Tuning an antibody against a HIT domain-containing protein

The starting design is an antibody Fv that rests its three heavy-chain binding loops (CDR-H1, H2 and H3) on a helical patch and neighboring loops of a HIT domain-containing protein from Actinomycetes.

Target: MHAADAESMTTSALRFCPFCPAAPGGDPSEVDPADIVRRWASATAFYPRRRIIPGHVIVAPHAHVESGHRDPVVTGYAAACAAELADQLGYRQYNLIQSSGPCATQTVPHLHWHLVPRSPGDGLSLPWTPSQQRERAEAAA

Starting design: VH: QVQLVQSGAEVKKPGASVKVSCKAFGYTFADYYMHWVRQAPGQGLEWVGWIYVAIGKTNYAQKFQGRVTMTRDTSISTAYMELSRLRSDDTAVYYCARAEDLKSPLDIWGQGTMVTVSS VL: DIQMTQSPSSVSASVGDRVTIACRASESIEKQLNWYQQRPGKAPQLLIYAADNLESGVPSRFSGSGSGTDFTLTINSLQPEDFATYYCQQSHSERRTFGGGTKLEIK

Predicted structure:
């Protein structure tokens, strides 16, 4: 066994990425082919296993880029793909959300956009939702 | 086996243009940046610019603005660099080299294309 | 653009020697510094990325260190194939720049 292979195995185990299967040649066990919504040249959109609401889609670039600030060009490309997909799916009210780092609740270290369609009464809160703003104001007092 | 194969040597007169090609093998061409780097005889490496293959976005070194154009044809996995209004100090070996993301190293290089500009 | 200053411009050494090559950036580039080796008549090859990570297949006698503005490439126990020119490159900026190179010659 080559010494680089042993070190590579250790590095690979520490850098598991379930979204790399979204690229050509990825591990299909993490993204069900039936959940793929659309492919672009360097991005894939798919339904996540644990959807926030019906129609929640993840758009991930094929390149393994951990955070948006690492590559603003790839970030912008994937965002444009997500916006194009929203138009294709008929989503007219939606959030595009990217989380970078653990404080922002990123759990998969592969840059991705959440396309989250919104409707009245869907129950999803944002940091500026009136109930969340009141809760923060009361805690600070 | 990942590799980049460049077009053959060129001899040009001052004022002409040259277009160098770089064909990619063994990886998904659209997922990568392609950089171009040149080296004049006996000199160091000089960065010319990059193209993000998926969408064709480019960024060029300031000294080449207005004279260089980088393009690609994804159907044949080939990147191009065209340098216009050639002068004798453009004589150099021109390399293509890929990068996985904007800040990644240049991990695979082409063999180089010698461009000679002489009267 | 970020300027990269490499020193020395050349060094003579013998097989088995330890050689250190320095690279300085005009402003902080964090750890976004890469090292390349170029043998005569050949294309450059990646040695080290992100200041201190060895590229796959690179012998362990090569090592890198540094952060911010000051960086070092060290070659322990030089081998005949190590006589080449070495370049640093910053990849912190969208516009990359190379150091001037260090030619390592056999004494």

All structures here are modeled, so every effect on binding is a prediction, not a measurement. Residues are numbered sequentially along each chain.

Heavy-chain Y52, A54, I55 and K57 cover a hydrophobic surface formed by target V73, V74 and Y77. Heavy-chain D31 hydrogen-bonds to target S42 and H62, while heavy-chain Y33, D101 and L102 gather around the target's charged pair, R70 and D71. This is the first working design, and it stays in place until a variant outranks it.

Trial 1. Heavy-chain D31N+I55Y alters the hydrogen-bond partner of target S42 and H62 and a contact with target Y77. Predicted affinity decreases. The variant has no reliable modeled placement, so lost charge and added bulk are only possible explanations.

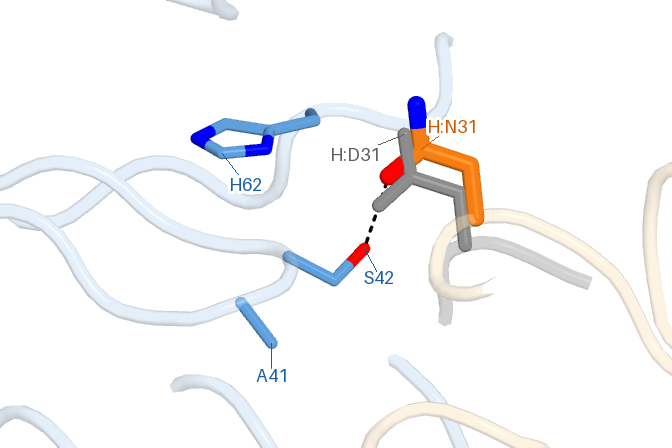
Heavy-chain D31N (old side chain gray, new orange) beside target A41, S42 and H62 (blue). Throughout, dashed lines are the polar contacts of just the one model drawn; the discussion ignores those that don't recur across predictions.

Trial 2. Heavy-chain A30F+D31Y+L102R enlarges residues touching target A41, S42, H62 and D71, while light-chain S56W changes one with no steady contact. The combination is expected to reduce affinity. Its geometry is uncertain, but the larger side chains may crowd the interface.

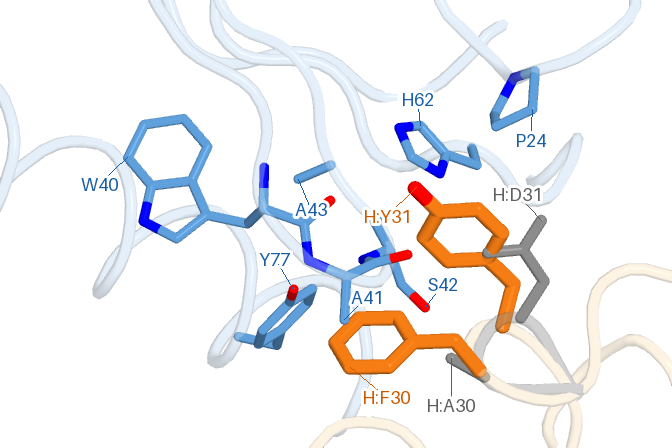
Heavy-chain D31Y+A30F overlaid on the earlier pose, near target A41, S42 and H62.

Trial 3. Heavy-chain D31N+Y52I+A54N+E100T changes the partners of target S42, H62 and the hydrophobic surface, plus a glutamate grazing target A63 and H64. The result is a predicted loss. No dependable contacts emerge, though poorer hydrophobic coverage could contribute.

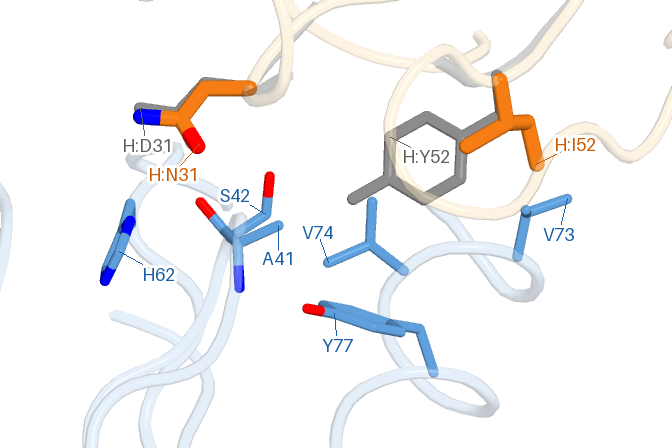
Heavy-chain Y52I+D31N overlaid on the earlier pose, near target S42, H62, V73 and Y77.

Trial 4. Light-chain Q32D adds negative charge at a position with no consistent target contact. Predicted affinity increases, and the variant becomes the working design. The aspartate also lacks a steady partner, so contacts do not explain the gain. Longer-range attraction to target R70 is one possibility.

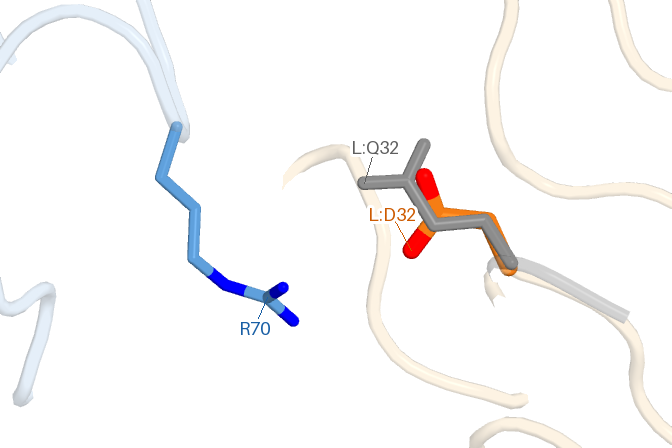
Light-chain Q32D with target R70.

Trial 5. Heavy-chain S104R replaces a serine that just brushes target R70. It is predicted to destabilize the complex greatly. The new arginine cannot be placed reliably, but a long, positive side chain would plausibly crowd and repel the target's arginine.

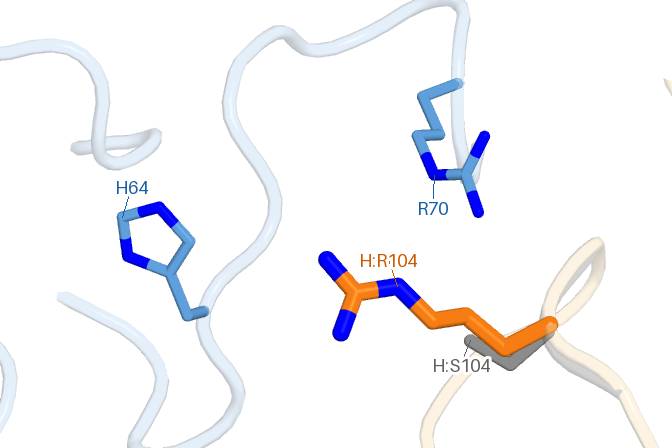
Heavy-chain S104R overlaid on the earlier pose, near target H64 and R70.

Trial 6. Heavy-chain Y33N+W50L replaces two aromatic residues lying against target V73, the tyrosine also hydrogen-bonding to target D71. Predicted affinity decreases sharply. The binding arrangement is unresolved, and the smaller side chains may fall short of these partners.

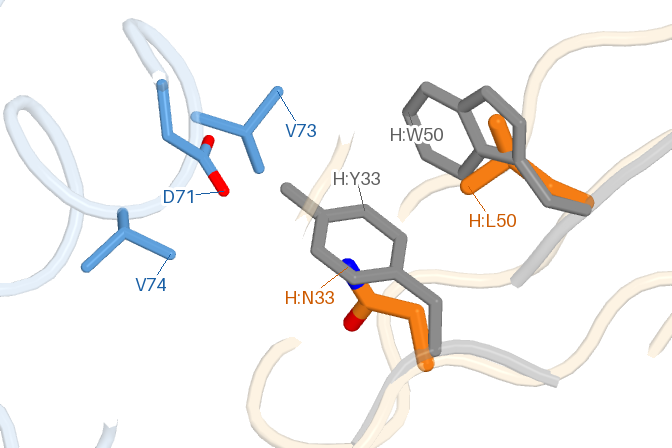
Heavy-chain Y33N+W50L overlaid on the earlier pose, near target D71, V73 and V74.

Trial 7. Heavy-chain Y52W enlarges the ring resting on target V73, V74 and Y77. A large predicted loss follows, with no trustworthy placement. Since tryptophan is also aromatic, its size or shape probably fits this surface poorly.

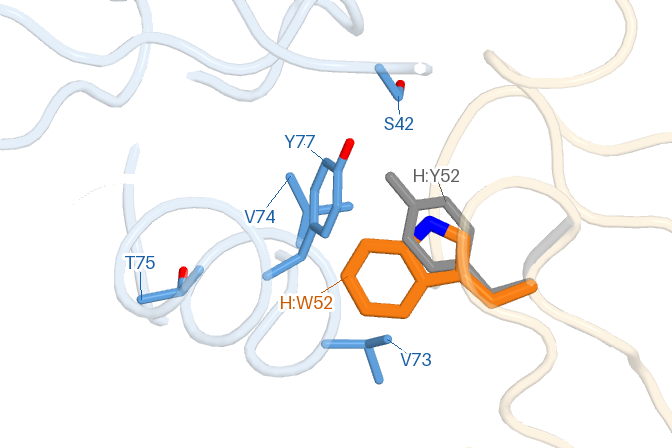
Heavy-chain Y52W overlaid on the earlier pose, near target V73, V74 and Y77.

Trial 8. Heavy-chain Y33R+Y52V exchanges the tyrosines that meet target D71 and the hydrophobic surface. The pair is predicted to diminish binding severely. New contacts are uncertain, but any attraction between arginine and target D71 apparently cannot make up for two missing rings.

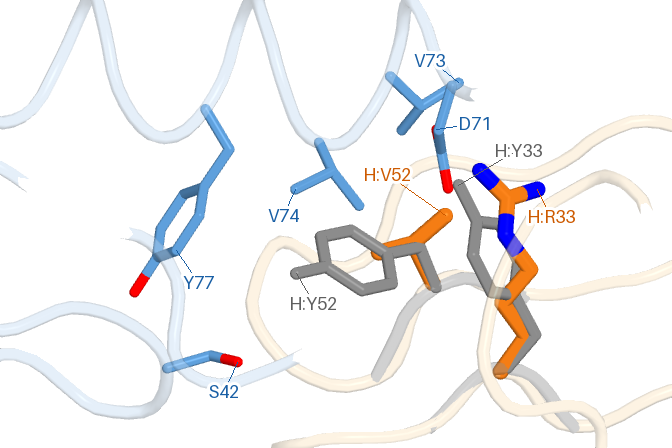
Heavy-chain Y33R+Y52V overlaid on the earlier pose, near target D71, V73, V74 and Y77.

Trial 9. Heavy-chain Y52F+D101S removes the hydroxyl from the ring on the hydrophobic surface and replaces an aspartate salt-bridged to target R70. The predicted gain is large, and both mutations are carried forward. Heavy-chain F52 keeps the ring's contacts, while heavy-chain S101 only grazes target V65 and D71. Light-chain D32 now forms a salt bridge with target R70, and heavy-chain E100 hydrogen-bonds to the backbone of target H64, although heavy-chain K103 brings positive charge near target R70. The old aspartate lay close to target D71 in the starting design, so removing it may ease repulsion and let the loop resettle. Neither mutation is tested alone, however.

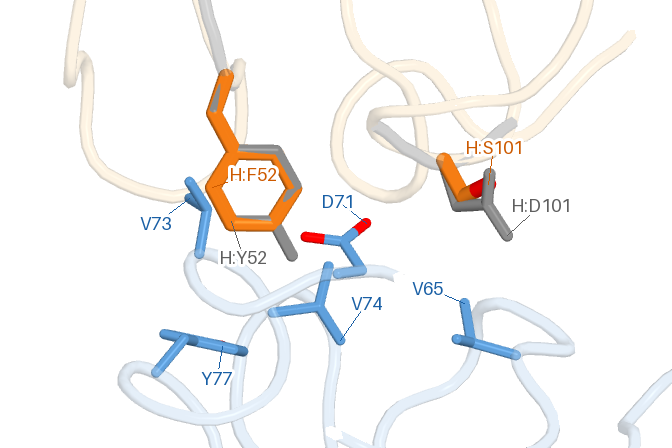
Heavy-chain Y52F+D101S near target V65, D71, V73 and Y77, with the old binder overlaid on the new pose.

Trial 10. Heavy-chain D31I+F52K+I55F and light-chain D32L change the partners of target S42, H62, R70 and the hydrophobic surface. Predicted affinity decreases steeply, and no clear pose emerges. Plausibly, nonpolar side chains forfeit the polar bonds while lysine puts charge against a nonpolar surface.

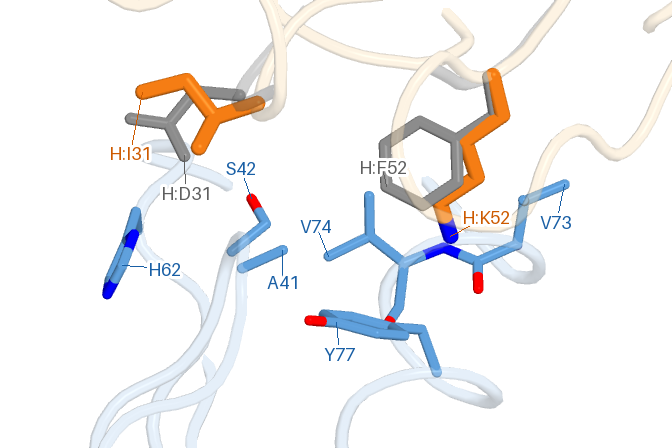
Heavy-chain D31I+F52K overlaid on the earlier pose, near target S42, H62, V73 and Y77.

Trial 11. Heavy-chain E100W+S101H+K103E alters residues that respectively hold target A63 and H64, graze target V65 and D71, and touch target R70. Light-chain D32Q replaces that arginine's salt-bridge partner. The set is expected to reduce affinity. The pose shifts, with the tryptophan against target H62 and A63, the histidine against target V65 and D71, and the glutamate salt-bridged to target R70. These contacts apparently do not repay the lost backbone hydrogen bond and light-chain salt bridge.

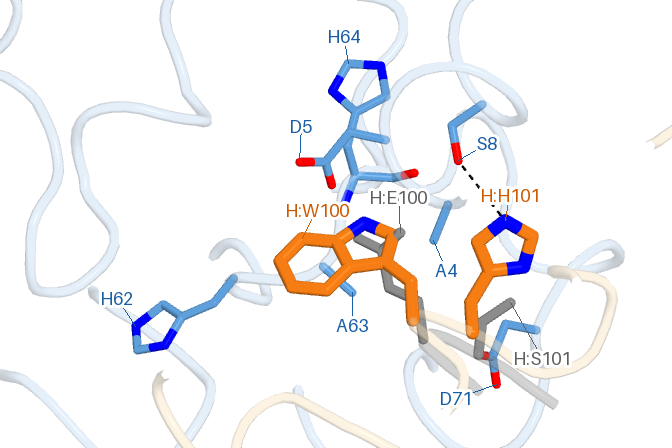
Heavy-chain E100W+S101H with target H62, A63, H64 and D71.

Trial 12. Heavy-chain L102R replaces a leucine that holds target D71 through packing and a backbone hydrogen bond, and light-chain E30Q neutralizes a residue skimming target R70. Together they are predicted to destabilize the complex strongly. The geometry is unclear, but both make the binder more positive near target R70, which may repel it.

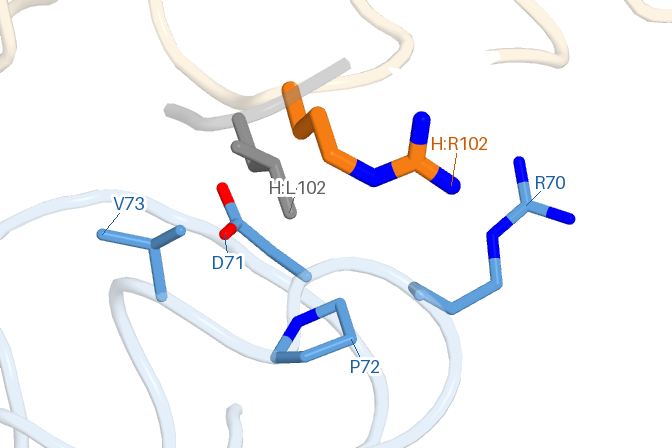
Heavy-chain L102R with target R70, D71, P72 and V73.

Trial 13. Heavy-chain W50Y+A54L+L102Y and light-chain D32Q alter contacts with target V73, Y77, D71 and R70, respectively. The predicted loss is large. Without a reliable structure the cause stays open, though reshaped packing and loss of the salt bridge are candidates.

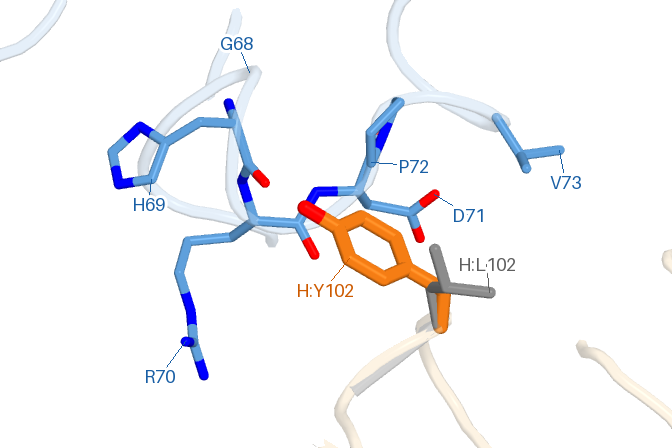
Heavy-chain L102Y overlaid on the earlier pose, near target R70, D71 and V73.

Trial 14. Heavy-chain A30K+D31L+Y33F+F52Y changes a contact with target A41, the hydrogen-bond partners of target S42, H62 and D71, and the ring on the hydrophobic surface. This is expected to reduce affinity greatly. No pose is dependable, but leucine and phenylalanine cannot form side-chain hydrogen bonds, which probably contributes.

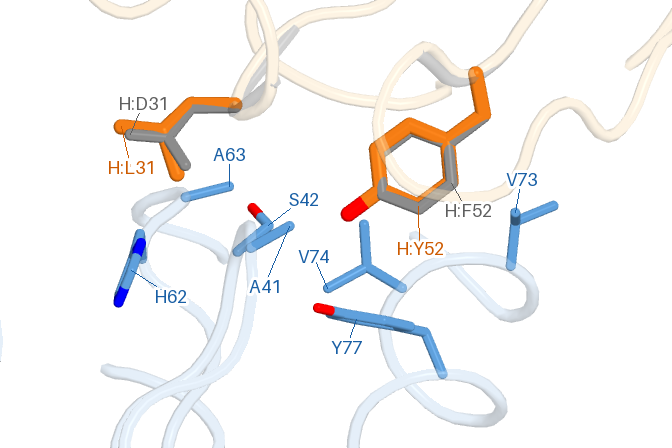
Heavy-chain D31L+F52Y overlaid on the earlier pose, near target S42, H62, V73 and Y77.

Trial 15. Heavy-chain D31T+F52Y replaces the aspartate bonded to target S42 and H62 and returns a hydroxyl to the ring on the hydrophobic surface. Predicted affinity decreases. The tyrosine keeps the ring's contacts, and heavy-chain A30 trades contact with target A41 for a backbone hydrogen bond to target S42. The threonine touches target H62 and A63, but its only hydrogen bond is a backbone one with target S42. Losing the aspartate's bonds is the likelier cost.

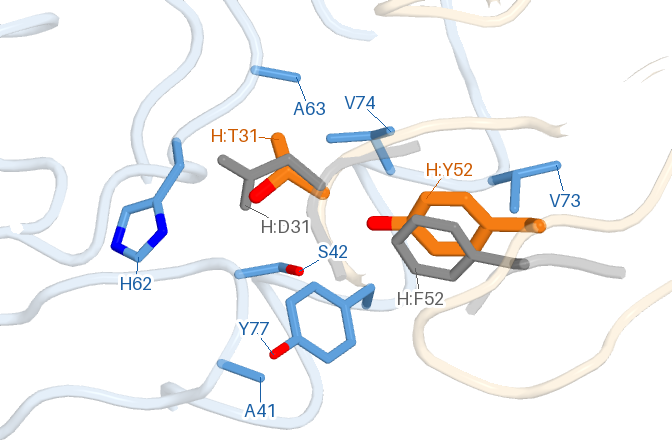
Heavy-chain D31T+F52Y with target S42, H62, A63, V73 and Y77.

Trial 16. Heavy-chain F52Y+A54V+E100N changes two residues on the hydrophobic surface and the partner of target A63 and H64, while light-chain E55Q alters one without steady contact. The set is predicted to boost binding and enters the working design. The tyrosine and asparagine preserve their predecessors' contacts, the glutamine remains unengaged, and heavy-chain A30 leaves target A41. The valine reaches target S42 as well as Y77, so better filling may help, although no mutation can be credited individually.

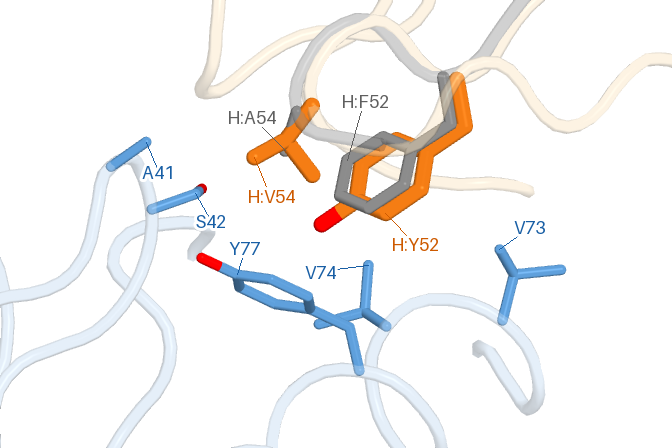
Heavy-chain F52Y+A54V with target S42, V73, V74 and Y77.

Trial 17. Heavy-chain I55L and light-chain D32E make conservative changes to the partners of target Y77 and R70. They are predicted to diminish binding. Both the packing and the salt bridge persist, so the contacts do not explain the loss.

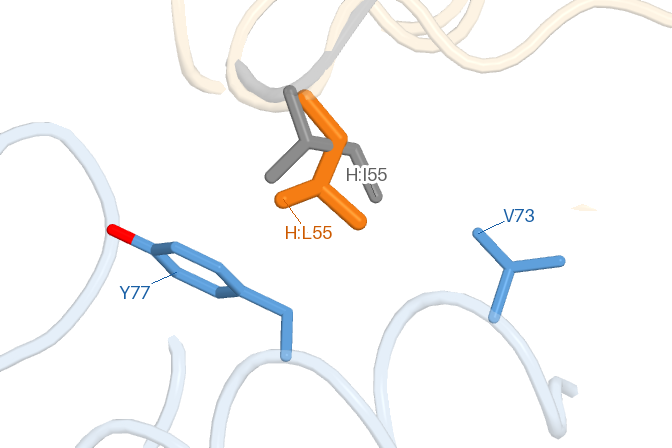
Heavy-chain I55L near target V73 and Y77, with the old binder overlaid on the new pose.

The best design overall comes from trial 16, with a large predicted gain over the start. It carries heavy-chain A54V+E100N+D101S and light-chain Q32D+E55Q, and its interface is modeled with confidence.

Final design: VH: QVQLVQSGAEVKKPGASVKVSCKAFGYTFADYYMHWVRQAPGQGLEWVGWIYVVIGKTNYAQKFQGRVTMTRDTSISTAYMELSRLRSDDTAVYYCARANSLKSPLDIWGQGTMVTVSS VL: DIQMTQSPSSVSASVGDRVTIACRASESIEKDLNWYQQRPGKAPQLLIYAADNLQSGVPSRFSGSGSGTDFTLTINSLQPEDFATYYCQQSHSERRTFGGGTKLEIK

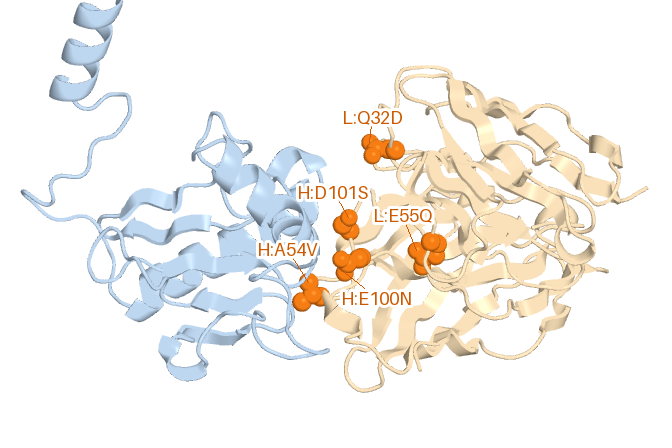
The whole final complex, with the target pale blue, the binder pale orange and side chains that differ from the start as orange spheres.

On target V73, V74 and Y77, the predictions favor tyrosine or phenylalanine at heavy-chain position 52, surrounded by heavy-chain W50, V54, I55 and K57. Hydrogen bonds border this core. Heavy-chain D31 engages target S42 and H62, heavy-chain T28 reaches the backbone of target G25, and asparagine or glutamate at heavy-chain position 100 reaches that of target H64. At the charged pair, the favored arrangement has heavy-chain Y33 and L102 holding target D71, a small neutral serine at heavy-chain position 101, and light-chain D32 pairing with target R70.

The predictions argue most directly against tryptophan at heavy-chain position 52 and arginine at heavy-chain position 104. Less directly, the combined mutations discourage adding positive charge near target R70, removing the rings at heavy-chain positions 33 and 52, and replacing heavy-chain D31.